An alanine on the face of a helix marked the middle of the site. Its side chain is only a methyl group, which leaves room for a binder to come close, and much of the starting nanobody's CDR2 was gathered around it. The target was a GST N-terminal domain-containing protein from Grimontia sp. AD028, and the sequence used may be one domain of it.

Target sequence: MNKIFKNAGLMPSKTIHTKKGRSMPELNAHNLYHKNYCPFCLKVRAALKMMNLDVALVDVGADREAYQELVTEGGRGMVPCLRIEHDDGTVEWMYESDDIIEYFEENFAK

Starting nanobody (VHH): QVQLQESGGGLVQAGGSLRLSCAASGNIEGLISEGWYRQAPGKEREFVAAIVWGTIKFYADSVKGRFTISRDNAKNTVYLQMNSLKPEDTAVYYCASDANYYWGQGTQVTVSS

This is the structural model for those sequences.
């Protein structure tokens, strides 16, 4: 499946690929990477409260390993960022507060 | 641009109350979030409270249950009602808005024991 991309070990791991044909992950497979009291992070959290969605938070200002994961696996050390773990074990990283809000509104709000 | 002007600071005994105001003027259409931060001598500025879209409120754990943020939309003014004040609440309090792009000049709150 990604055998043609395993050249020299520089290719993405088999646990990260573009989403395709998957069922929607449950809410508990989502983690919002944020900094306490970051204004754009508060905007996302406020939107989640308005939708009555309880999404787990990961504080990258207090957790250096989480910050490093965001940088290396997500690609940017910017928050807010939504980490989505799909049923097949792959991880999607979604940046930008408005995109995150739209994602939850479209997929989890009534 | 947006200008923020704080008022309502002062000296108060422990257990007392104060109400801070933050009046916004200028090009204020489209402001999403407003909040309060404080800075005690020798410490970093820390979050106190925020109100988003004029309705959703957030508080630091250290002030939850004692402080209340609210907004008067007609006056474009955000309030911080501070009850049951403690000496550790002593700080310069700053109003901030629009992803903390705009800041007021600060107002001193001193709580004597």
């Amino acid at each position: 499946m990604n055998k043609i991309f395993k050249n020299a070990g520089l290719m993405p791991s088999k646990t990260i690929h573009t989403k395709k044909g998957r069922s929607m992950p449950e809410l508990n497979a989502h983690n919002l990477y944020h900094k306490n009291y970051c204004p754009f992070c508060l905007k996302v959290r406020a939107a989640l409260k308005m939708m009555n969605l309880d999404v787990a938070l990961v504080d990258v200002g207090a957790d250096r390993e989480a910050y490093q994961e965001l940088v290396t696996e997500g690609g940017r050390g910017m928050v807010p960022c939504l980490r989505i773990e799909h049923d097949d074990g792959t991880v999607e990283w979604m940046y930008e507060s408005d995109d995150i809000i739209e994602y939850f509104e479209e997929n989890f709000a009534k | 641009q947006v200008q923020l002007q704080e008022s309502g600071g002062g000296l108060v005994q422990a257990g007392g109350s104060l109400r801070l105001s933050c009046a916004a003027s200028g090009n204020i259409e489209g402001l999403i979030s407003e909040g309060w931060y404080r800075q005690a001598p020798g410490k970093e500025r820390e979050f106190v409270a925020a109100i988003v879209w004029g309705t959703i409120k957030f508080y630091a754990d250290s002030v939850k249950g004692r402080f209340t943020i609210s907004r008067d939309n007609a006056k474009n003014t955000v309030y911080l009602q501070m009850n049951s004040l403690k000496p550790e609440d002593t700080a310069v309090y700053y109003c901030a808005s629009d992803a903390n792009y705009y800041w007021g000049q600060g107002t001193q709150v001193t709580v004597s024991s």

Nothing was measured in the lab: the structures were predicted, and every effect was judged from the computed interface. Residues are numbered sequentially along each chain, not by an antibody scheme.

The central alanine was target A46. The site also took in the helical residues P39, F40, L42, K43, R45, A47, K49 and M50, and the loop residue Y37. On the binder, V52, W53, I56 and F58 of CDR2 surrounded that alanine, I32 of CDR1 met target K43, and A99 and N100 of CDR3 met target F40 and P39, respectively. Framework F47 lay against target Y37 and L42. Each mutant was built on the template, meaning the best design so far, and compared with it.

The mutant I32->V + I56->L underperformed the template by a wide margin in silico. Binder I32 had rested on target K43, and I56 on target A46 and M50, but the mutant could not be placed on the target with confidence. Valine is a carbon shorter than isoleucine, while leucine moves the branch away from the backbone. Either change could have spoiled a close fit, and the pair did not show which mattered.

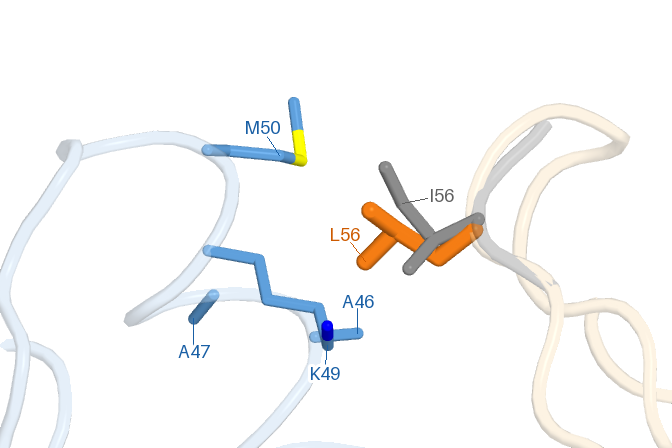
I56->L laid onto the template's pose near target A46, A47, K49 and M50, with the old side chain in gray, the new one in orange and target residues in blue. These views use one predicted model apiece and draw its polar contacts as dashes; a bond that most other predictions lack is treated as absent in the text.

F58->Y also underperformed heavily in silico. Binder F58 had spread across target L42, R45, A46 and K49, where a ring can lie on both nonpolar side chains and the carbon stems of basic ones. Tyrosine adds only a hydroxyl, yet no reliable pose remained. There may have been no room for that group, or no partner to repay its loss of water.

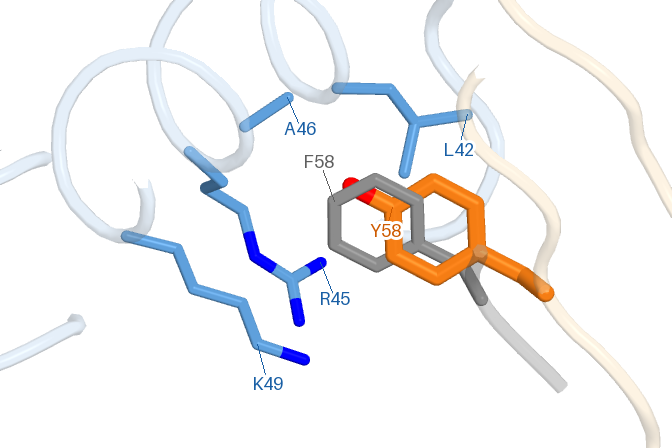
F58->Y beside target L42, R45, A46 and K49.

With L31->I, the mutant performed on a par with the template in silico. Neither residue at this CDR1 position kept a steady contact with the target, which probably explains the tolerance. Elsewhere, the binder's Y37 came to touch the target's Y37, without evident benefit. The mutation was not kept.

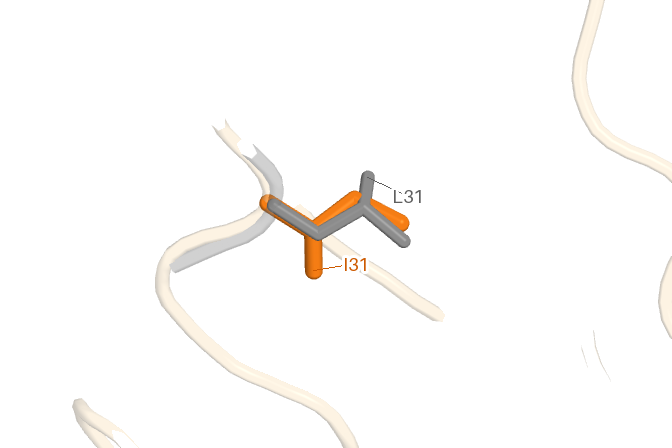
L31->I, with the old binder laid onto the new pose and no target residue near enough to draw.

I56->L + F58->V fell far short of the template in silico. These CDR2 residues had together covered the target helix from L42 to M50, and the mutant had no dependable pose. Valine has much less reach than a phenyl ring and may have left the helix partly uncovered, although the leucine could have contributed too.

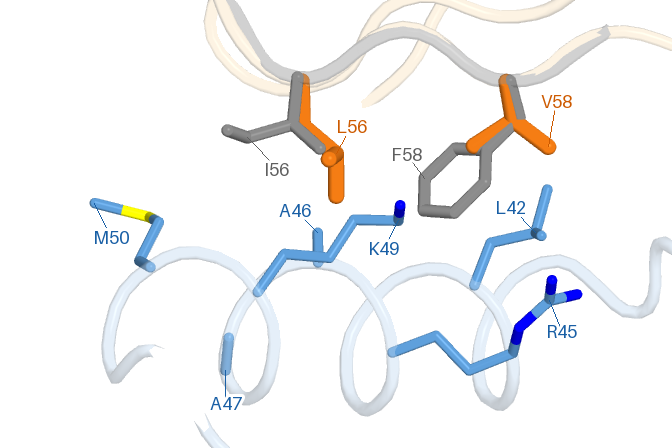
F58->V + I56->L laid onto the template's pose, near target L42, R45, A46, A47, K49 and M50.

At the same positions, I56->V + F58->E badly underperformed in silico. Glutamate might seem a natural partner for target R45 and K49, but the prediction settled on no convincing complex. The old ring had also covered target L42 and A46, which offer a charge nothing, and the valine trimmed the side chain facing target M50. The two effects could not be separated.

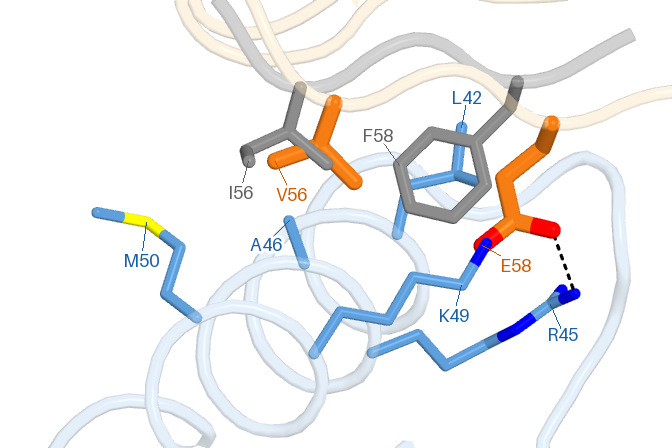
F58->E + I56->V with target L42, R45, A46, K49 and M50.

A large drop in silico followed F58->W + A99->I. Both mutations added bulk, one where binder F58 had met the helix around target A46, the other where binder A99 had met target F40. With the pose now uncertain, crowding by the larger ring was a plausible cause, but the mutant said little about isoleucine at 99 by itself.

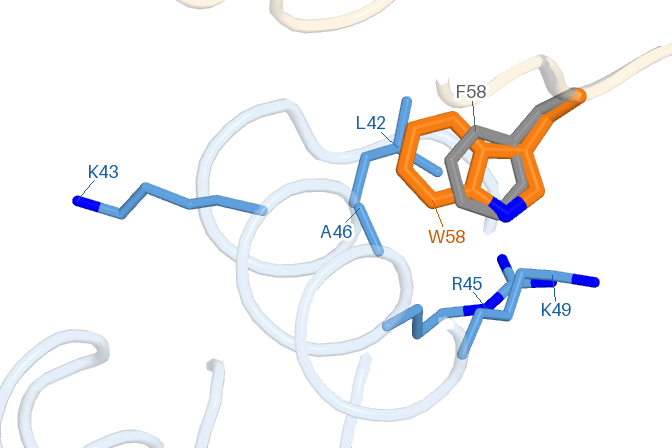
F58->W laid onto the template's pose, among target L42, K43, R45, A46 and K49.

A50->F strongly underperformed the template in silico. Binder A50, in CDR2, had only grazed target L42. A phenyl ring might have filled out that contact, but the mutant lacked a trustworthy pose. The space was probably too small for it, given the target leucine and the binder's own neighboring side chains.

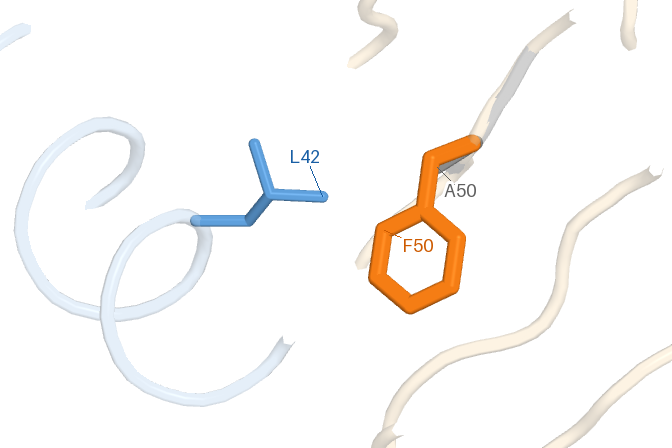
A50->F laid onto the template's pose next to target L42.

The mutant V52->S + F58->I did far worse than the template in silico. Binder V52 and F58 had both pressed on target A46, and no well-defined complex survived their replacement. Serine put a small polar group by the alanine's methyl, and isoleucine gave up the flat ring. Either could have loosened the center of the interface.

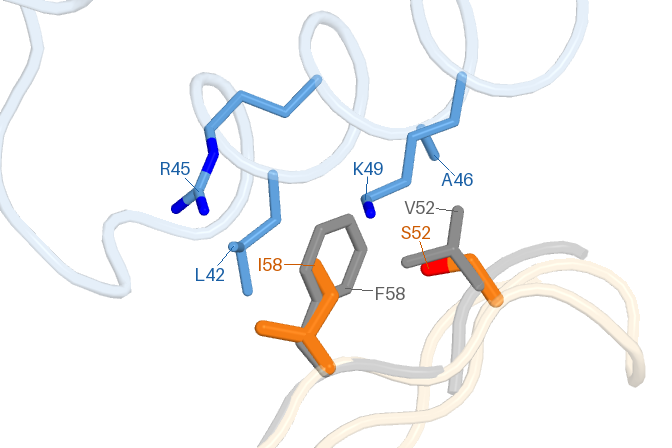
F58->I + V52->S laid onto the template's pose, with target L42, R45, A46 and K49.

Y59->R underperformed sharply in silico. Binder Y59, in CDR2, had merely brushed target Y37, so its contacts did not explain why the pose became unreliable. The tyrosine may have supported the nanobody's own structure, or added positive charge may have been unwelcome near a site rich in basic residues.

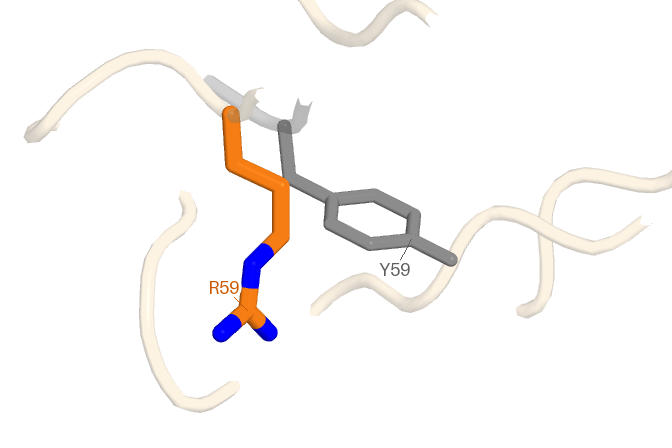
Y59->R, with no target residue close enough to be drawn.

A99->L outperformed the template by a wide margin in silico. The alanine in CDR3 had reached only target F40, whereas leucine lay against P39, F40 and K43. Binder I56 also picked up a contact with target K49. The longer nonpolar side chain appeared to fill space between the proline, the aromatic ring and the lysine's stem. This mutant became the template.

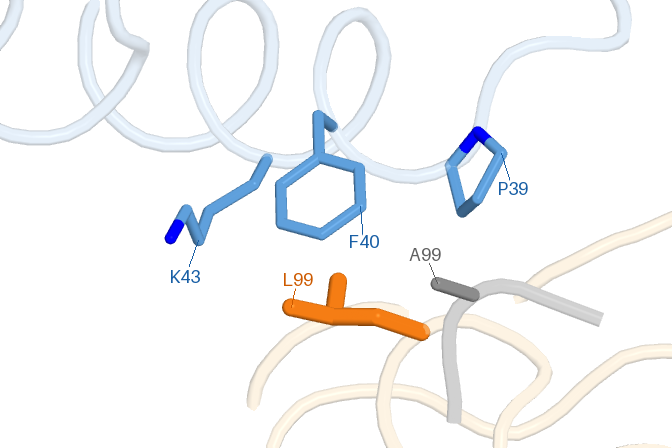
A99->L with target P39, F40 and K43.

On that template, V52->I underperformed severely in silico. The valine had been touching target L42 and A46, and with isoleucine the binder had no credible placement. Since the mutation adds just one carbon and stays nonpolar, a tight limit on space over the helix was the likeliest reason.

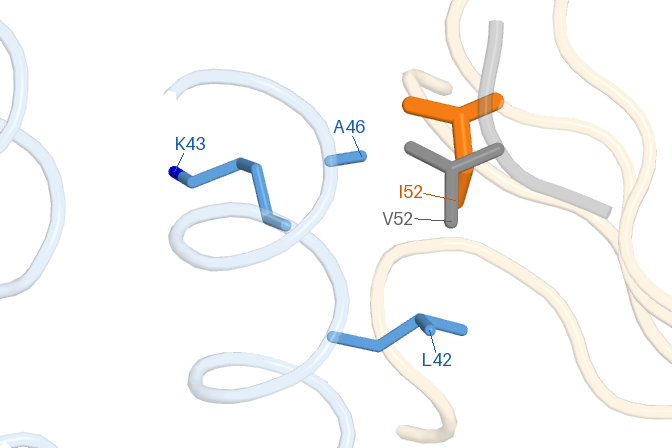
V52->I beside target L42, K43 and A46.

F58->L + L99->F came out far behind in silico. Binder L58 still met target L42, R45 and A46, but not K49. Binder F99 kept target K43 and reached L42, while letting go of P39 and F40. Elsewhere, binder I32 and W53 lost target K43, and binder F47 lost target Y37. New contacts did not compensate: the binder's Y37 touched the target's Y37, and binder K57 made a backbone hydrogen bond to target K49. Such scattered changes suggested that the nanobody had shifted on the helix, though neither mutation could be singled out.

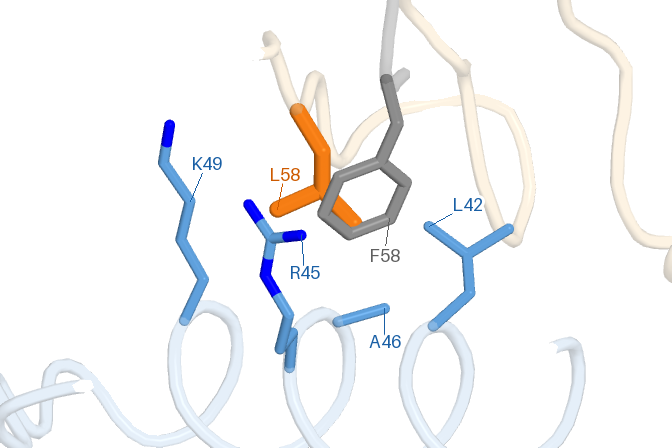
F58->L with target L42, R45, A46 and K49.

F58->D, made alone, greatly underperformed in silico. The ring's contacts with target L42, R45, A46 and K49 gave way to an unresolved pose. Aspartate is short and charged, and any attraction to the basic residues apparently could not replace a broad nonpolar surface, a reading consistent with the earlier glutamate mutant.

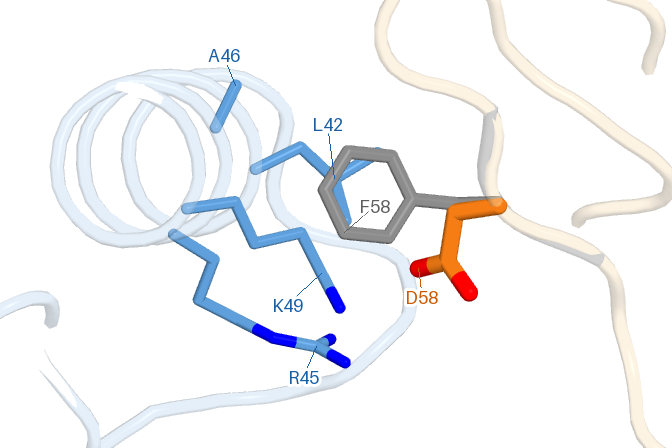
F58->D laid onto the template's pose, near target L42, R45, A46 and K49.

F58->G + L99->A likewise trailed far behind in silico. Glycine removed the side chain that had covered the helix around target A46, and alanine undid the extension toward target P39 and K43. No confident complex emerged. The starting design had held a pose with A99, so the loss of the ring probably accounted for that.

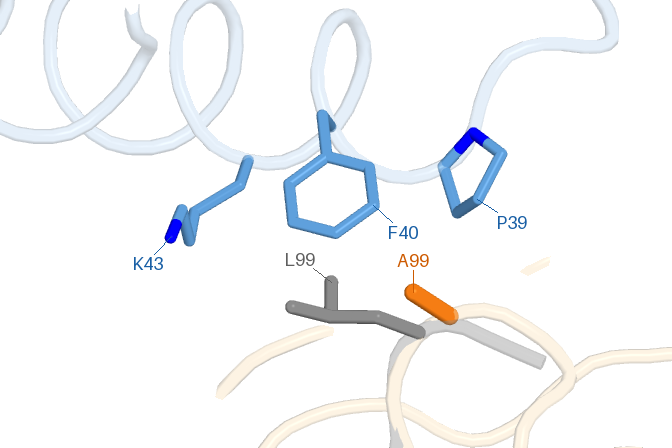
L99->A laid onto the template's pose, with target P39, F40 and K43.

Repeated on the L99 template, I32->V + I56->L again underperformed by a large margin in silico. Binder I32 had been on target K43, and I56 on target A46, K49 and M50, and once more the mutant could not be positioned reliably. The leucine in CDR3 did not rescue this pair.

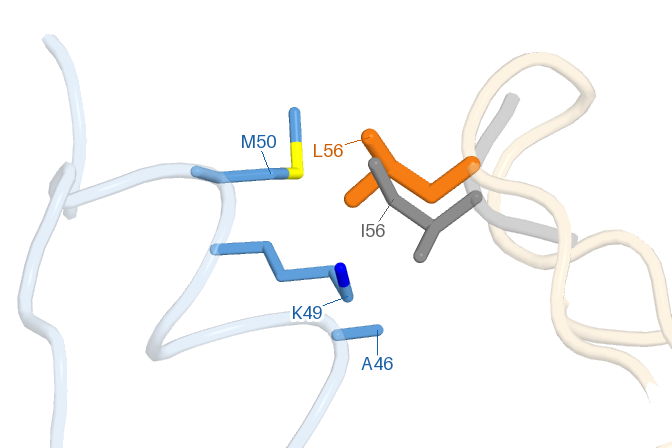
I56->L beside target A46, K49 and M50.

For N100->L, the result was steep underperformance in silico. Binder N100 had sat against target P39, a plausible partner for leucine, yet the mutant's pose was indeterminate. The contact alone did not explain this. Asparagine can adopt backbone shapes and hydrogen bonds that leucine cannot easily match, so it may have helped shape the short CDR3.

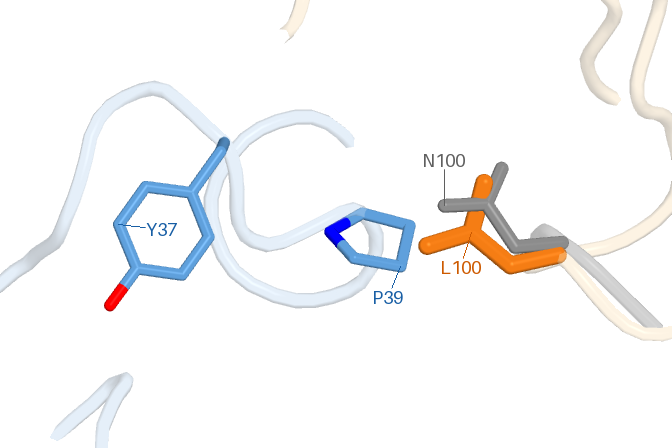
N100->L laid onto the template's pose, near target Y37 and P39.

I32->T + W53->F outperformed the template in silico, by a clear but moderate margin. The partners stayed the same: binder T32 met target K43, and F53 met target K43, A46, A47 and M50, as the tryptophan had in the template. The smaller ring may have sat more easily over the alanines, and threonine may have suited the lysine's polar surroundings. Neither mutation was tested alone, so the credit belonged to the pair, and both were carried into the template.

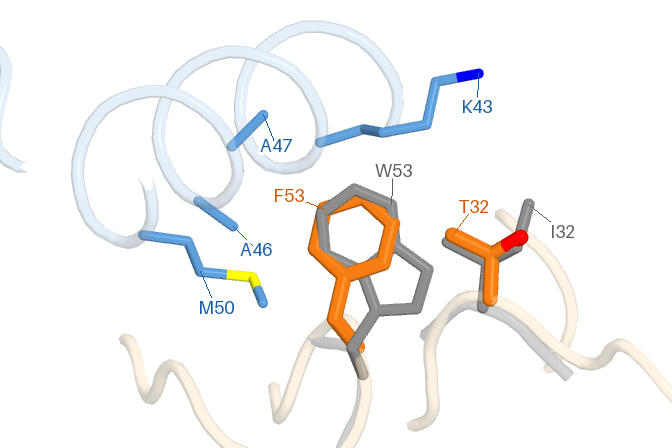
W53->F + I32->T with target K43, A46, A47 and M50.

I56->P underperformed that template considerably in silico. Proline still touched target A46 and M50 but no longer reached K49. Its shorter reach and constrained backbone may both have worsened the fit of CDR2, and the isoleucine was retained.

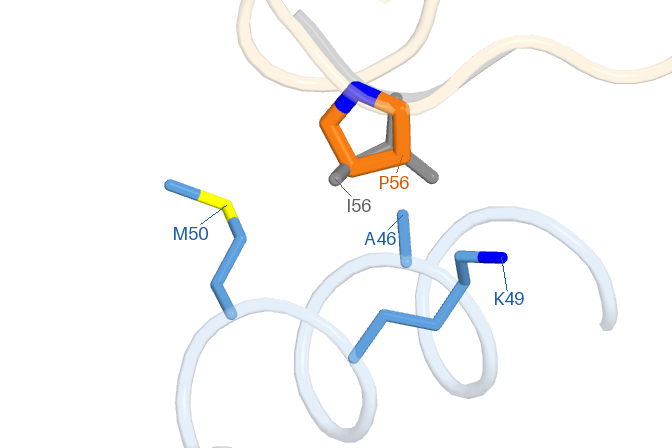
I56->P beside target A46, K49 and M50.

The best design overall carried I32->T + W53->F + A99->L. It far outperformed the starting nanobody in silico, and its interface was predicted with confidence.

Final sequence: QVQLQESGGGLVQAGGSLRLSCAASGNIEGLTSEGWYRQAPGKEREFVAAIVFGTIKFYADSVKGRFTISRDNAKNTVYLQMNSLKPEDTAVYYCASDLNYYWGQGTQVTVSS

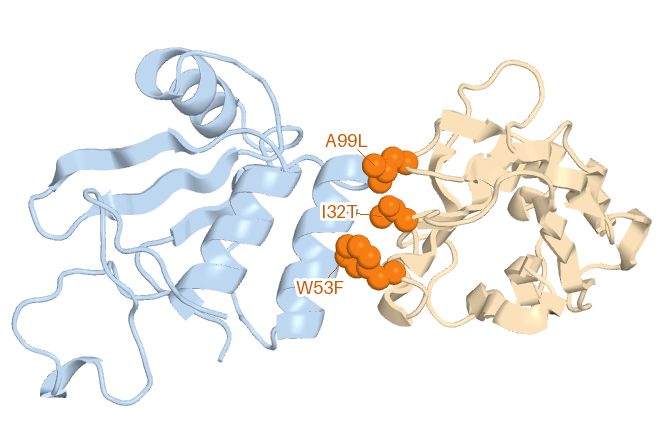
The whole final complex, with the target in pale blue, the binder in pale orange and the side chains that differ from the start as orange spheres.

The predictions favored a closely fitted, mostly nonpolar cover for the helix around target A46. In CDR2, that meant valine at 52 over the alanine, an aromatic ring at 53 over target K43, A46, A47 and M50, and isoleucine at 56 reaching target A46, K49 and M50. At 58 it meant phenylalanine, lying on target L42, R45 and A46; every mutant that replaced it underperformed, though only tyrosine and aspartate were tried alone. In CDR3, the predictions favored leucine at 99 against target P39, F40 and K43, the one gain traced to a single mutation, with asparagine kept at 100. Threonine at 32, on target K43, was favored together with phenylalanine at 53. Framework F47 covered target Y37 and L42 but was never varied.

The changes to avoid, by these predictions, were extra bulk at binder positions 50 and 52, proline at 56, arginine at 59, leucine at 100, and a hydroxyl or acidic group at 58. Although the site was lined with lysine and arginine, the favored designs met those residues mainly by packing against them.